Client: How does an antibody grip a site that mixes oily helical patches with so many charged side chains? The target is an ATP-binding protein from Desulfobotulus.

Target sequence: MKKIRVEAVLDKLETVLVFTGEEAEAAGLDPGKCIKLALVLEEAFVNICSYAYPEGSGITEIFCYTDESFFMVEIHDEGEAFNILSLPDPDTSLGIDEREIGGLGIHFIRKFTDKVTYRREENRNILSMHFGIH

Starting Fv: VH: QVQLLESGAVLARPGTSVKISCKASGFSITDDIMHWVKQRPGQGLEWIGGNDLEFGKIMYDPKFQGRVTITADTSTSTVFMELSSLRSEDTAVYYCARLEDVTRLYWGQGTLVTVSS VL: DIQMTQSPSSLSASVGDRVTITCKASQDIRYSLSWYQQKPEKAPKSLIYYTKYLADGVPSRFSGSGSGTDYTLTISSLQPEDFATYYCLQTKRYPLTFGGGTKVEIK

Here is the predicted structure of the unmutated complex.
Amino acid sequence: MKKIRVEAVLDKLETVLVFTGEEAEAAGLDPGKCIKLALVLEEAFVNICSYAYPEGSGITEIFCYTDESFFMVEIHDEGEAFNILSLPDPDTSLGIDEREIGGLGIHFIRKFTDKVTYRREENRNILSMHFGIH
Amino acid sequence: QVQLLESGAVLARPGTSVKISCKASGFSITDDIMHWVKQRPGQGLEWIGGNDLEFGKIMYDPKFQGRVTITADTSTSTVFMELSSLRSEDTAVYYCARLEDVTRLYWGQGTLVTVSS
Amino acid sequence: DIQMTQSPSSLSASVGDRVTITCKASQDIRYSLSWYQQKPEKAPKSLIYYTKYLADGVPSRFSGSGSGTDYTLTISSLQPEDFATYYCLQTKRYPLTFGGGTKVEIK
């Protein structure tokens, strides 16, 4: 198990993507799944930066685990209770922000992970994502 | 294996329409976004539009909107692009392309459309 | 719209030369950049996707790098079959936009 701690700000997205990408490559995740991981983490981290700490900022911890079958990433924050998996599908009638390819929110996270779950424990939001190594 | 097979070359007169087909195999056209790209002789590549069948959304570059219609037939795994009111500047090769996982295009062989008076 | 500025528009090089082609995006595209090789009268061929991954069958002399707005294609030792036109493509936002292309010619 490896982890990093970063402030929940967009300036730290690069650090998160580099850390998780290196761990995924070391675990043997193929390039297609490494790309899916990066896209999913961008969406998840951006949501945490936007919603978890409405009055300021806080810490996120990103954990990477590997077993025989899966590469797993967990994102923990201590922000307000917020299940990003309960967000509605985007309204496609909205303006320029819907022009992002792969910016379809939670549907994108579900589509590109083999398993995704949310839990709230001891004032932490915990998003757990699984990618098959195959 | 992924294959995109486009319909044959077209010689057309100005003011008419052309409909190009692109038959896909090796993947589902509902899983990836299918795109169309134009290349005039000796020129660069230019995106025309795309069809995201999963969300029922068709996107066009504004300069083509109004003259281009992108459609699909999932039962035959075929996408189409129809270009109307043809002009001489529409002489180009038209590529269909599959965008895999938001990052990688797979290209058809291209369809040459020649518009001459 | 994201503008892609590709440099140079053409270059002359000899077999064995190291060649560097750049693309600059008008805004952050977060690695959503790919490179294509096109020979005369042929469809473009996928070369590199998501900044750095080689497409199947692409020789290791090709490499890609970059982040944010600045991306680079490198050919470490140019071969006769590499004389072609190269395009970058951003797939971060609609409309999809290509760089203007770089024609690599024999010196």

Consultant: It must cover the oily surface without burying unpaired charges. All structures and outcomes here are computed, not measured. H: and L: mark the heavy and light chains, each numbered sequentially; unprefixed residues are the target's.

Client: What does L:Y50K do in CDR-L2?

Consultant: It is predicted to be very harmful. L:Tyr50 rests against Ile35 and Ala38. Lysine shifts to Leu39 and forms a salt bridge with Glu42, which apparently cannot replace the ring's hydrophobic contact.

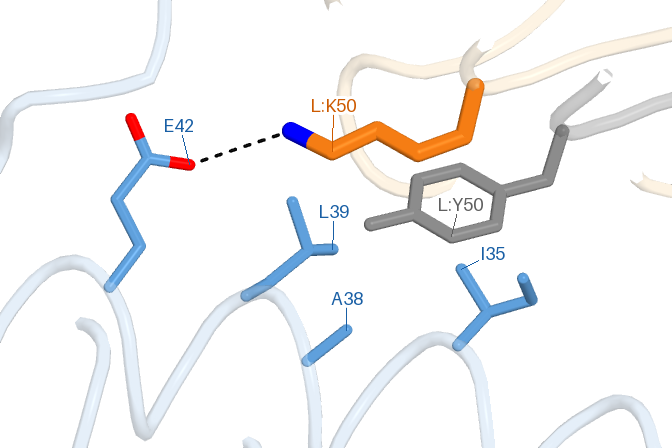
L:Y50K near Ile35, Ala38, Leu39 and Glu42, with the old side chain gray, the new one orange and target residues blue. Each close-up shows one of several predicted models, with close polar atoms joined by dashes; a bond that most other predictions lack is treated as absent in the text.

Client: And H:D101K/V102I in CDR-H3?

Consultant: That mutant is expected to be a weaker binder. Lysine trades the aspartate's glancing contacts, including Lys36, for Gly32. Isoleucine keeps the valine's Leu39, Ile101 and Phe108 but loses Phe112. Either mutation could be responsible.

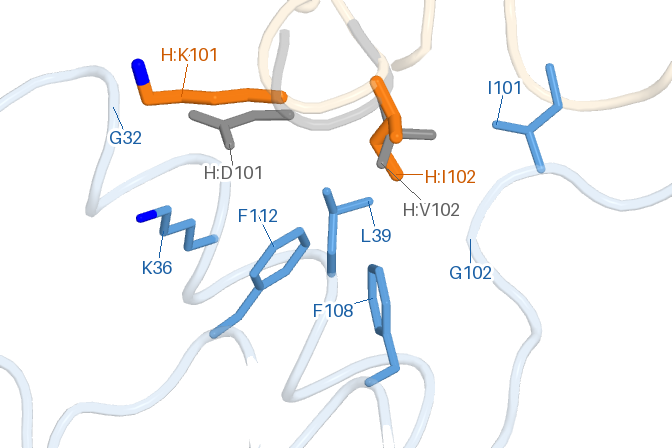
H:D101K/V102I with Gly32, Lys36, Leu39, Phe108 and Phe112.

Client: What about L:Y53F in CDR-L2?

Consultant: It comes out behind in the prediction. The ring still touches Ile35 but leaves Pro31, so the hydroxyl may help seat it.

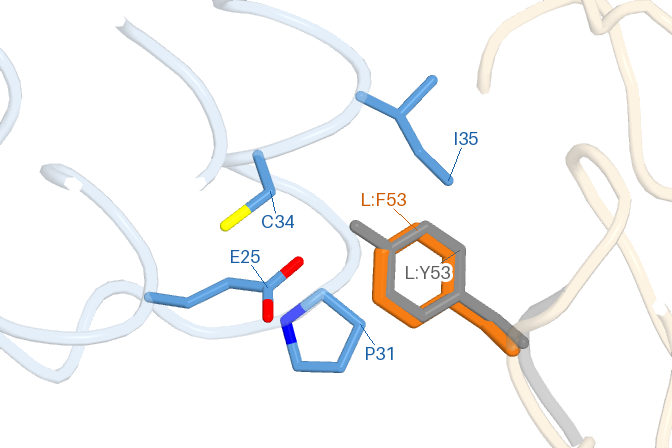
L:Y53F beside Pro31 and Ile35.

Client: How does L:Y50M/L96Y fare?

Consultant: It is predicted to be severely damaging. L:Tyr50 normally covers Ile35 and Ala38, and L:Leu96 in CDR-L3 meets Ile101. The mutant has no reliable modelled placement, so contacts cannot explain the loss.

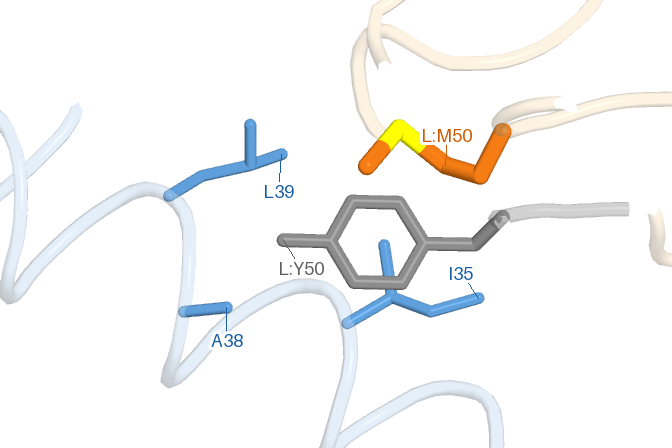
The L:Y50M position, with Ile35, Ala38 and Leu39.

Client: What happens with H:E54Y/V102Y?

Consultant: The pair is predicted to be helpful and becomes the current lead. In CDR-H2, H:Tyr54 lies against Lys111, replacing a salt bridge there and a hydrogen bond to His107. H:Tyr102 keeps Phe108 and Phe112, exchanging Leu39 and Ile101 for Gly102. A larger ring plausibly suits this aromatic patch, though neither mutation is isolated.

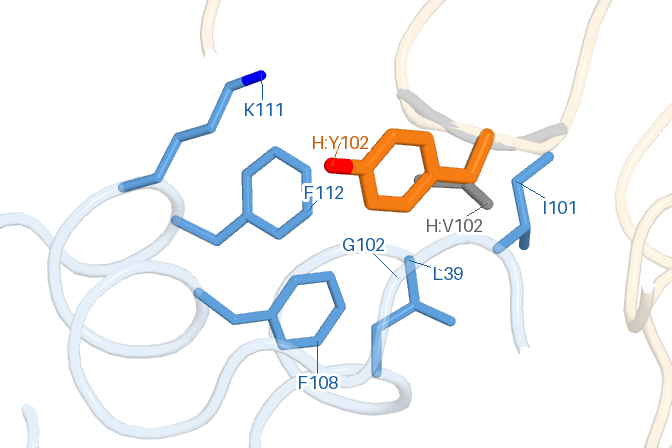
H:V102Y among Ile101, Gly102, Phe108 and Phe112.

Client: And H:G56L in CDR-H2?

Consultant: It is predicted to be harmless, with no clear gain. Neither residue makes lasting contact with the target, and the current lead stands.

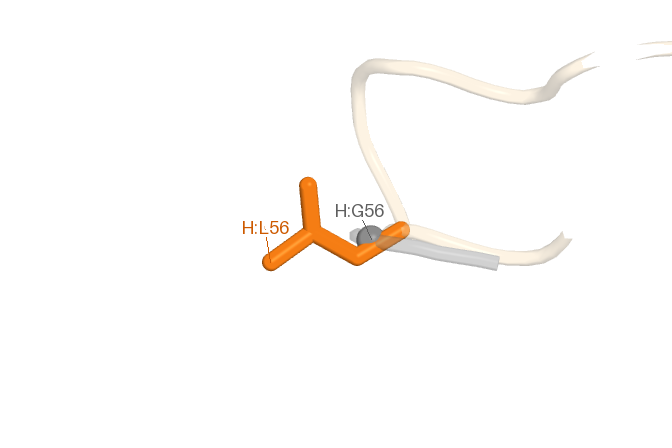
H:G56L, with no target residue near enough to draw.

Client: What about L:Y31F/Y49D?

Consultant: This is expected to be a stronger binder, and both mutations carry forward. In CDR-L1, L:Phe31 gives up a hydrogen bond to Glu14 but still touches it, and adds Leu17 and Val18. Framework position L:49 now only grazes Ile35, while L:Tyr53 gains Glu25 and Cys34. Better hydrophobic coverage may outweigh the lost bond, but the credit cannot be divided.

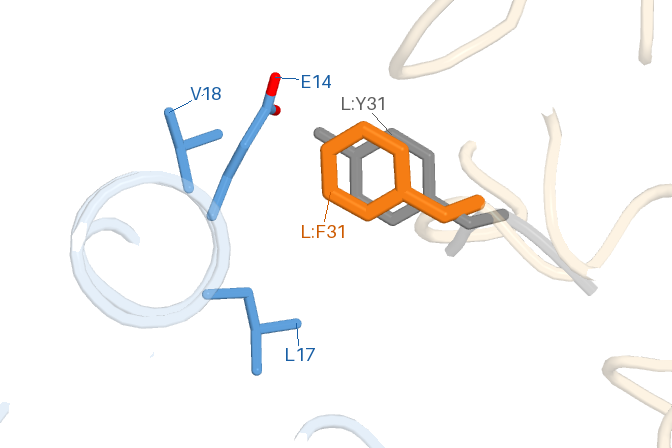
L:Y31F against Glu14, Leu17 and Val18.

Client: How does L:K52R/Y53E compare?

Consultant: It comes out far behind the current lead in the prediction. Arginine loses L:Lys52's salt bridge to Glu25. L:Tyr53 hydrogen-bonds to Glu25 and covers Pro31, Cys34 and Ile35; glutamate keeps only Ile35 and probably repels Glu25.

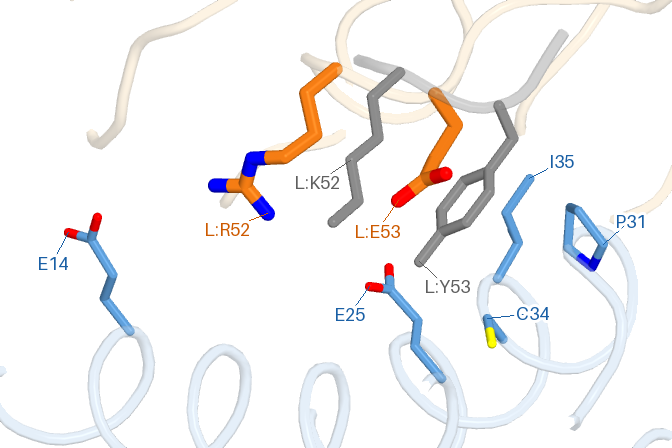
L:K52R/Y53E near Glu25, Pro31, Cys34 and Ile35.

Client: And L:Y53K/R93I?

Consultant: That is predicted to be harmful. Lysine retains Pro31 and Ile35 but loses Cys34 and, despite its charge, Glu25. In CDR-L3, isoleucine touches Arg99 and Glu100 but forfeits L:Arg93's salt bridge to Glu100. Both losses may matter.

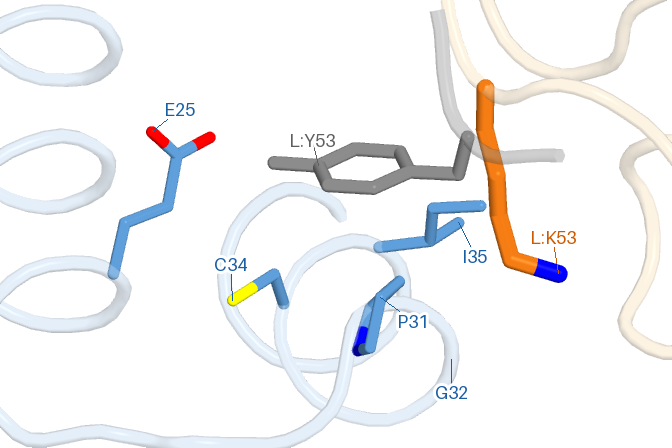
L:Y53K with Glu25, Pro31, Cys34 and Ile35.

Client: What does H:Y54Q do?

Consultant: It is predicted to be tolerated, leaving the current lead in place. Tyrosine here both leans on and hydrogen-bonds to His107; glutamine hydrogen-bonds to His107 and Lys111. The ring therefore seems dispensable.

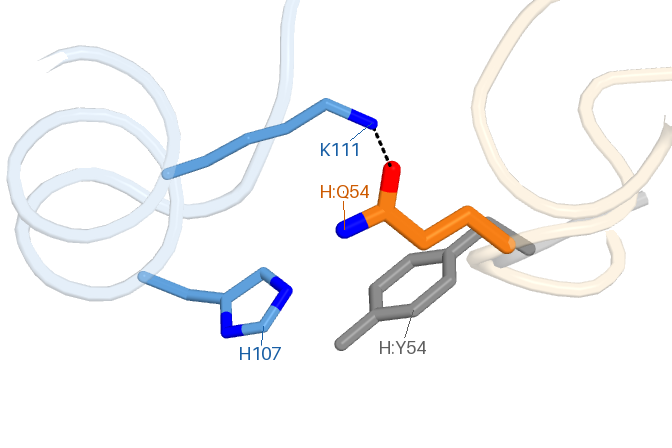
H:Y54Q beside His107 and Lys111.

Client: What about L:Y53A/R93L?

Consultant: It is expected to be a much weaker binder. Of the tyrosine's partners, alanine reaches only Ile35. Leucine touches Glu100 without a salt bridge. Stripping both packing and polar bonds probably accounts for the drop.

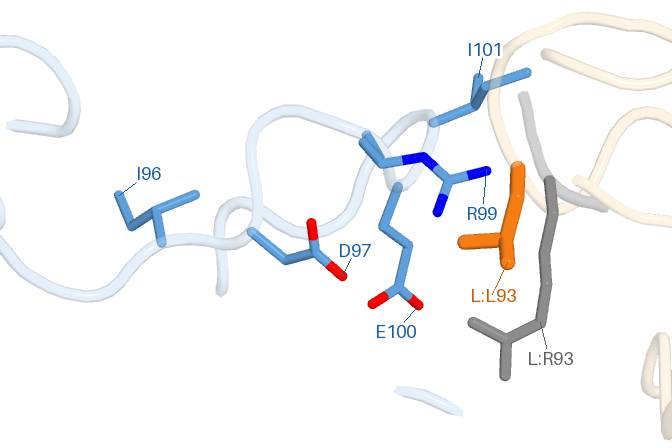
L:R93L near Arg99, Glu100 and Ile101.

Client: And H:Y102F/L:F31D?

Consultant: The pair is predicted to be highly damaging. H:Phe102 keeps Ile101, Phe108 and Phe112 but loses Gly102 and Leu104. L:Asp31 abandons Glu14, Leu17 and Val18 altogether. An acid facing an acidic, oily patch looks the likelier culprit, though that is untested alone.

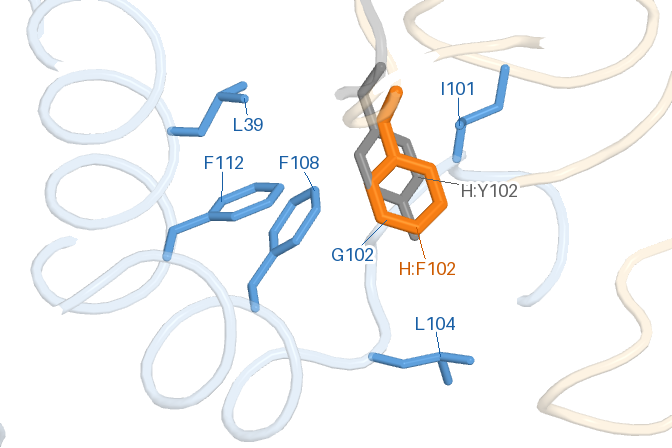
H:Y102F among Ile101, Gly102, Leu104, Phe108 and Phe112.

Client: How does H:F55L/L:Y94W fare?

Consultant: It comes out level in the prediction and is not kept. In CDR-H2, leucine holds Leu104 and adds Thr92. In CDR-L3, tryptophan preserves Ile101 contact and the backbone-to-backbone hydrogen bond with Arg99, now packing against that residue while another hydrogen bond to it goes. L:Asp1's salt bridge to Arg99 also disappears.

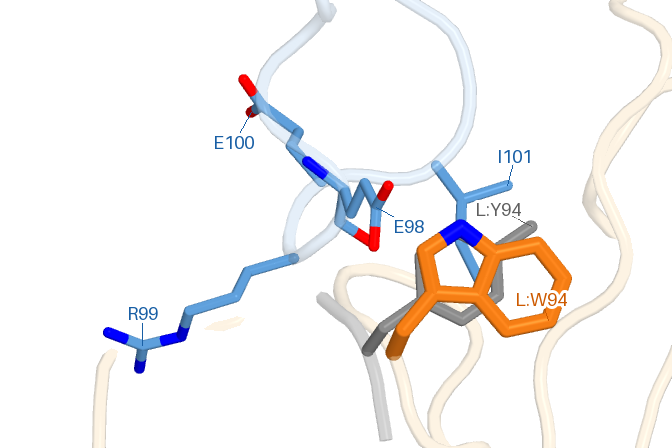
L:Y94W beside Arg99 and Ile101.

Client: And H:F55Y/L:Y94F?

Consultant: This is predicted to be harmless but no improvement. H:Tyr55 still meets Leu104, and L:Phe94 behaves much like tryptophan. The shared backbone bond may explain why different rings serve.

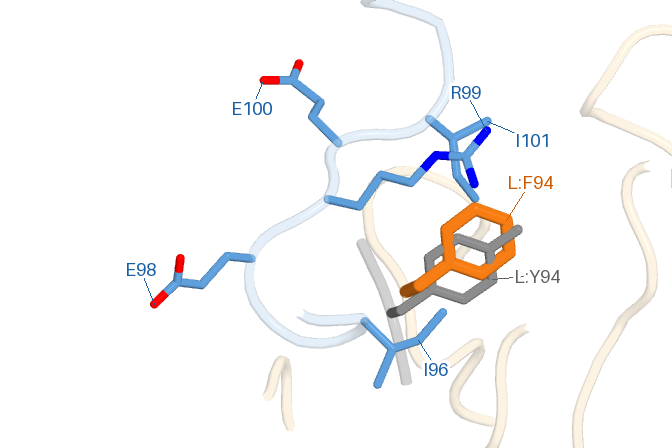
L:Y94F beside Arg99 and Ile101.

Client: What about H:D101V?

Consultant: It is predicted to be tolerated, without displacing the current lead. Contact moves from Phe112 to Ile35, which H:Thr103 relinquishes, seemingly an even exchange.

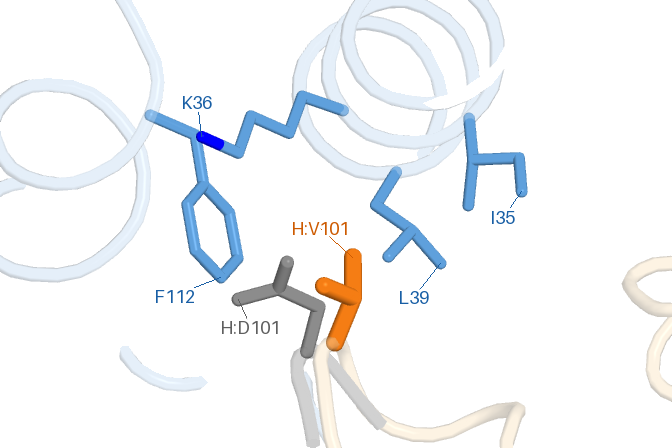
H:D101V near Ile35 and Phe112.

Client: What does L:R30L do in CDR-L1?

Consultant: It is predicted to be advantageous and becomes the current lead. Arginine touches Leu13 and forms salt bridges with Glu42 and Glu100. Leucine surrenders those bridges but nestles against Leu13, Glu14, Leu17 and Glu42. Exposed ion pairs compete with water, so covering hydrophobic surface may be worth more.

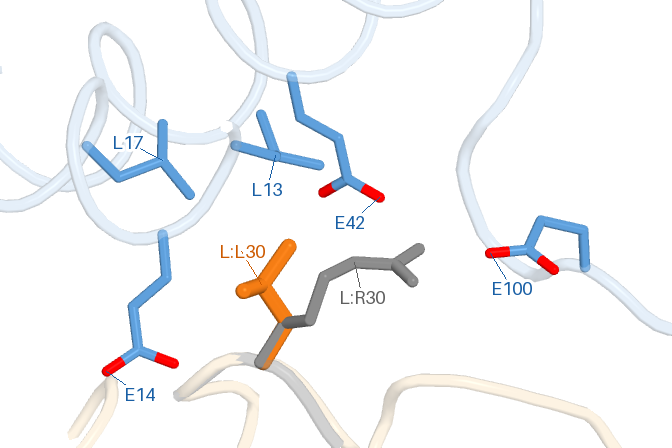
L:R30L with Leu13, Glu14, Leu17, Glu42 and Glu100.

Client: Which design is best overall?

Consultant: That one, combining H:E54Y/V102Y with L:R30L/Y31F/Y49D. It comes out far ahead of the start in the prediction, with a confidently modelled interface.

Final sequence: VH: QVQLLESGAVLARPGTSVKISCKASGFSITDDIMHWVKQRPGQGLEWIGGNDLYFGKIMYDPKFQGRVTITADTSTSTVFMELSSLRSEDTAVYYCARLEDYTRLYWGQGTLVTVSS VL: DIQMTQSPSSLSASVGDRVTITCKASQDILFSLSWYQQKPEKAPKSLIDYTKYLADGVPSRFSGSGSGTDYTLTISSLQPEDFATYYCLQTKRYPLTFGGGTKVEIK

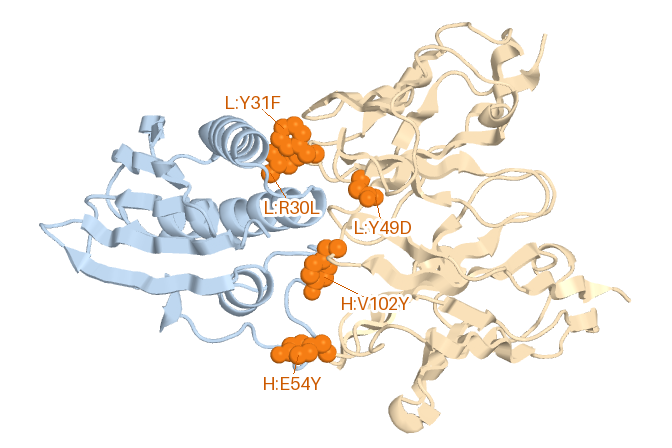
The final complex, with the target pale blue, the binder pale orange and mutated side chains as orange spheres.

Client: So what does this target want?

Consultant: The predictions favor hydrophobic side chains at L:30 and L:31 over Leu13 and Leu17, tyrosine at L:50 against Ile35 and Ala38, and tyrosine at L:53 spanning Pro31 to Glu25. The best design also sets H:Tyr102 against Phe108 and Phe112, and holds the Arg99–Ile101 loop through backbone bonds from L:92 and L:94.

Salt bridges from L:Lys52 to Glu25, L:Lys92 to Glu42 and L:Arg93 to Glu100 look worth keeping, although none is tested alone. H:54, H:55, H:56 and L:94 allow some variety, and H:101 accepts valine. The predictions argue against replacing L:Tyr50 or L:Tyr53, placing acids beside Glu14 or Glu25, or sacrificing hydrophobic packing merely to gain a salt bridge.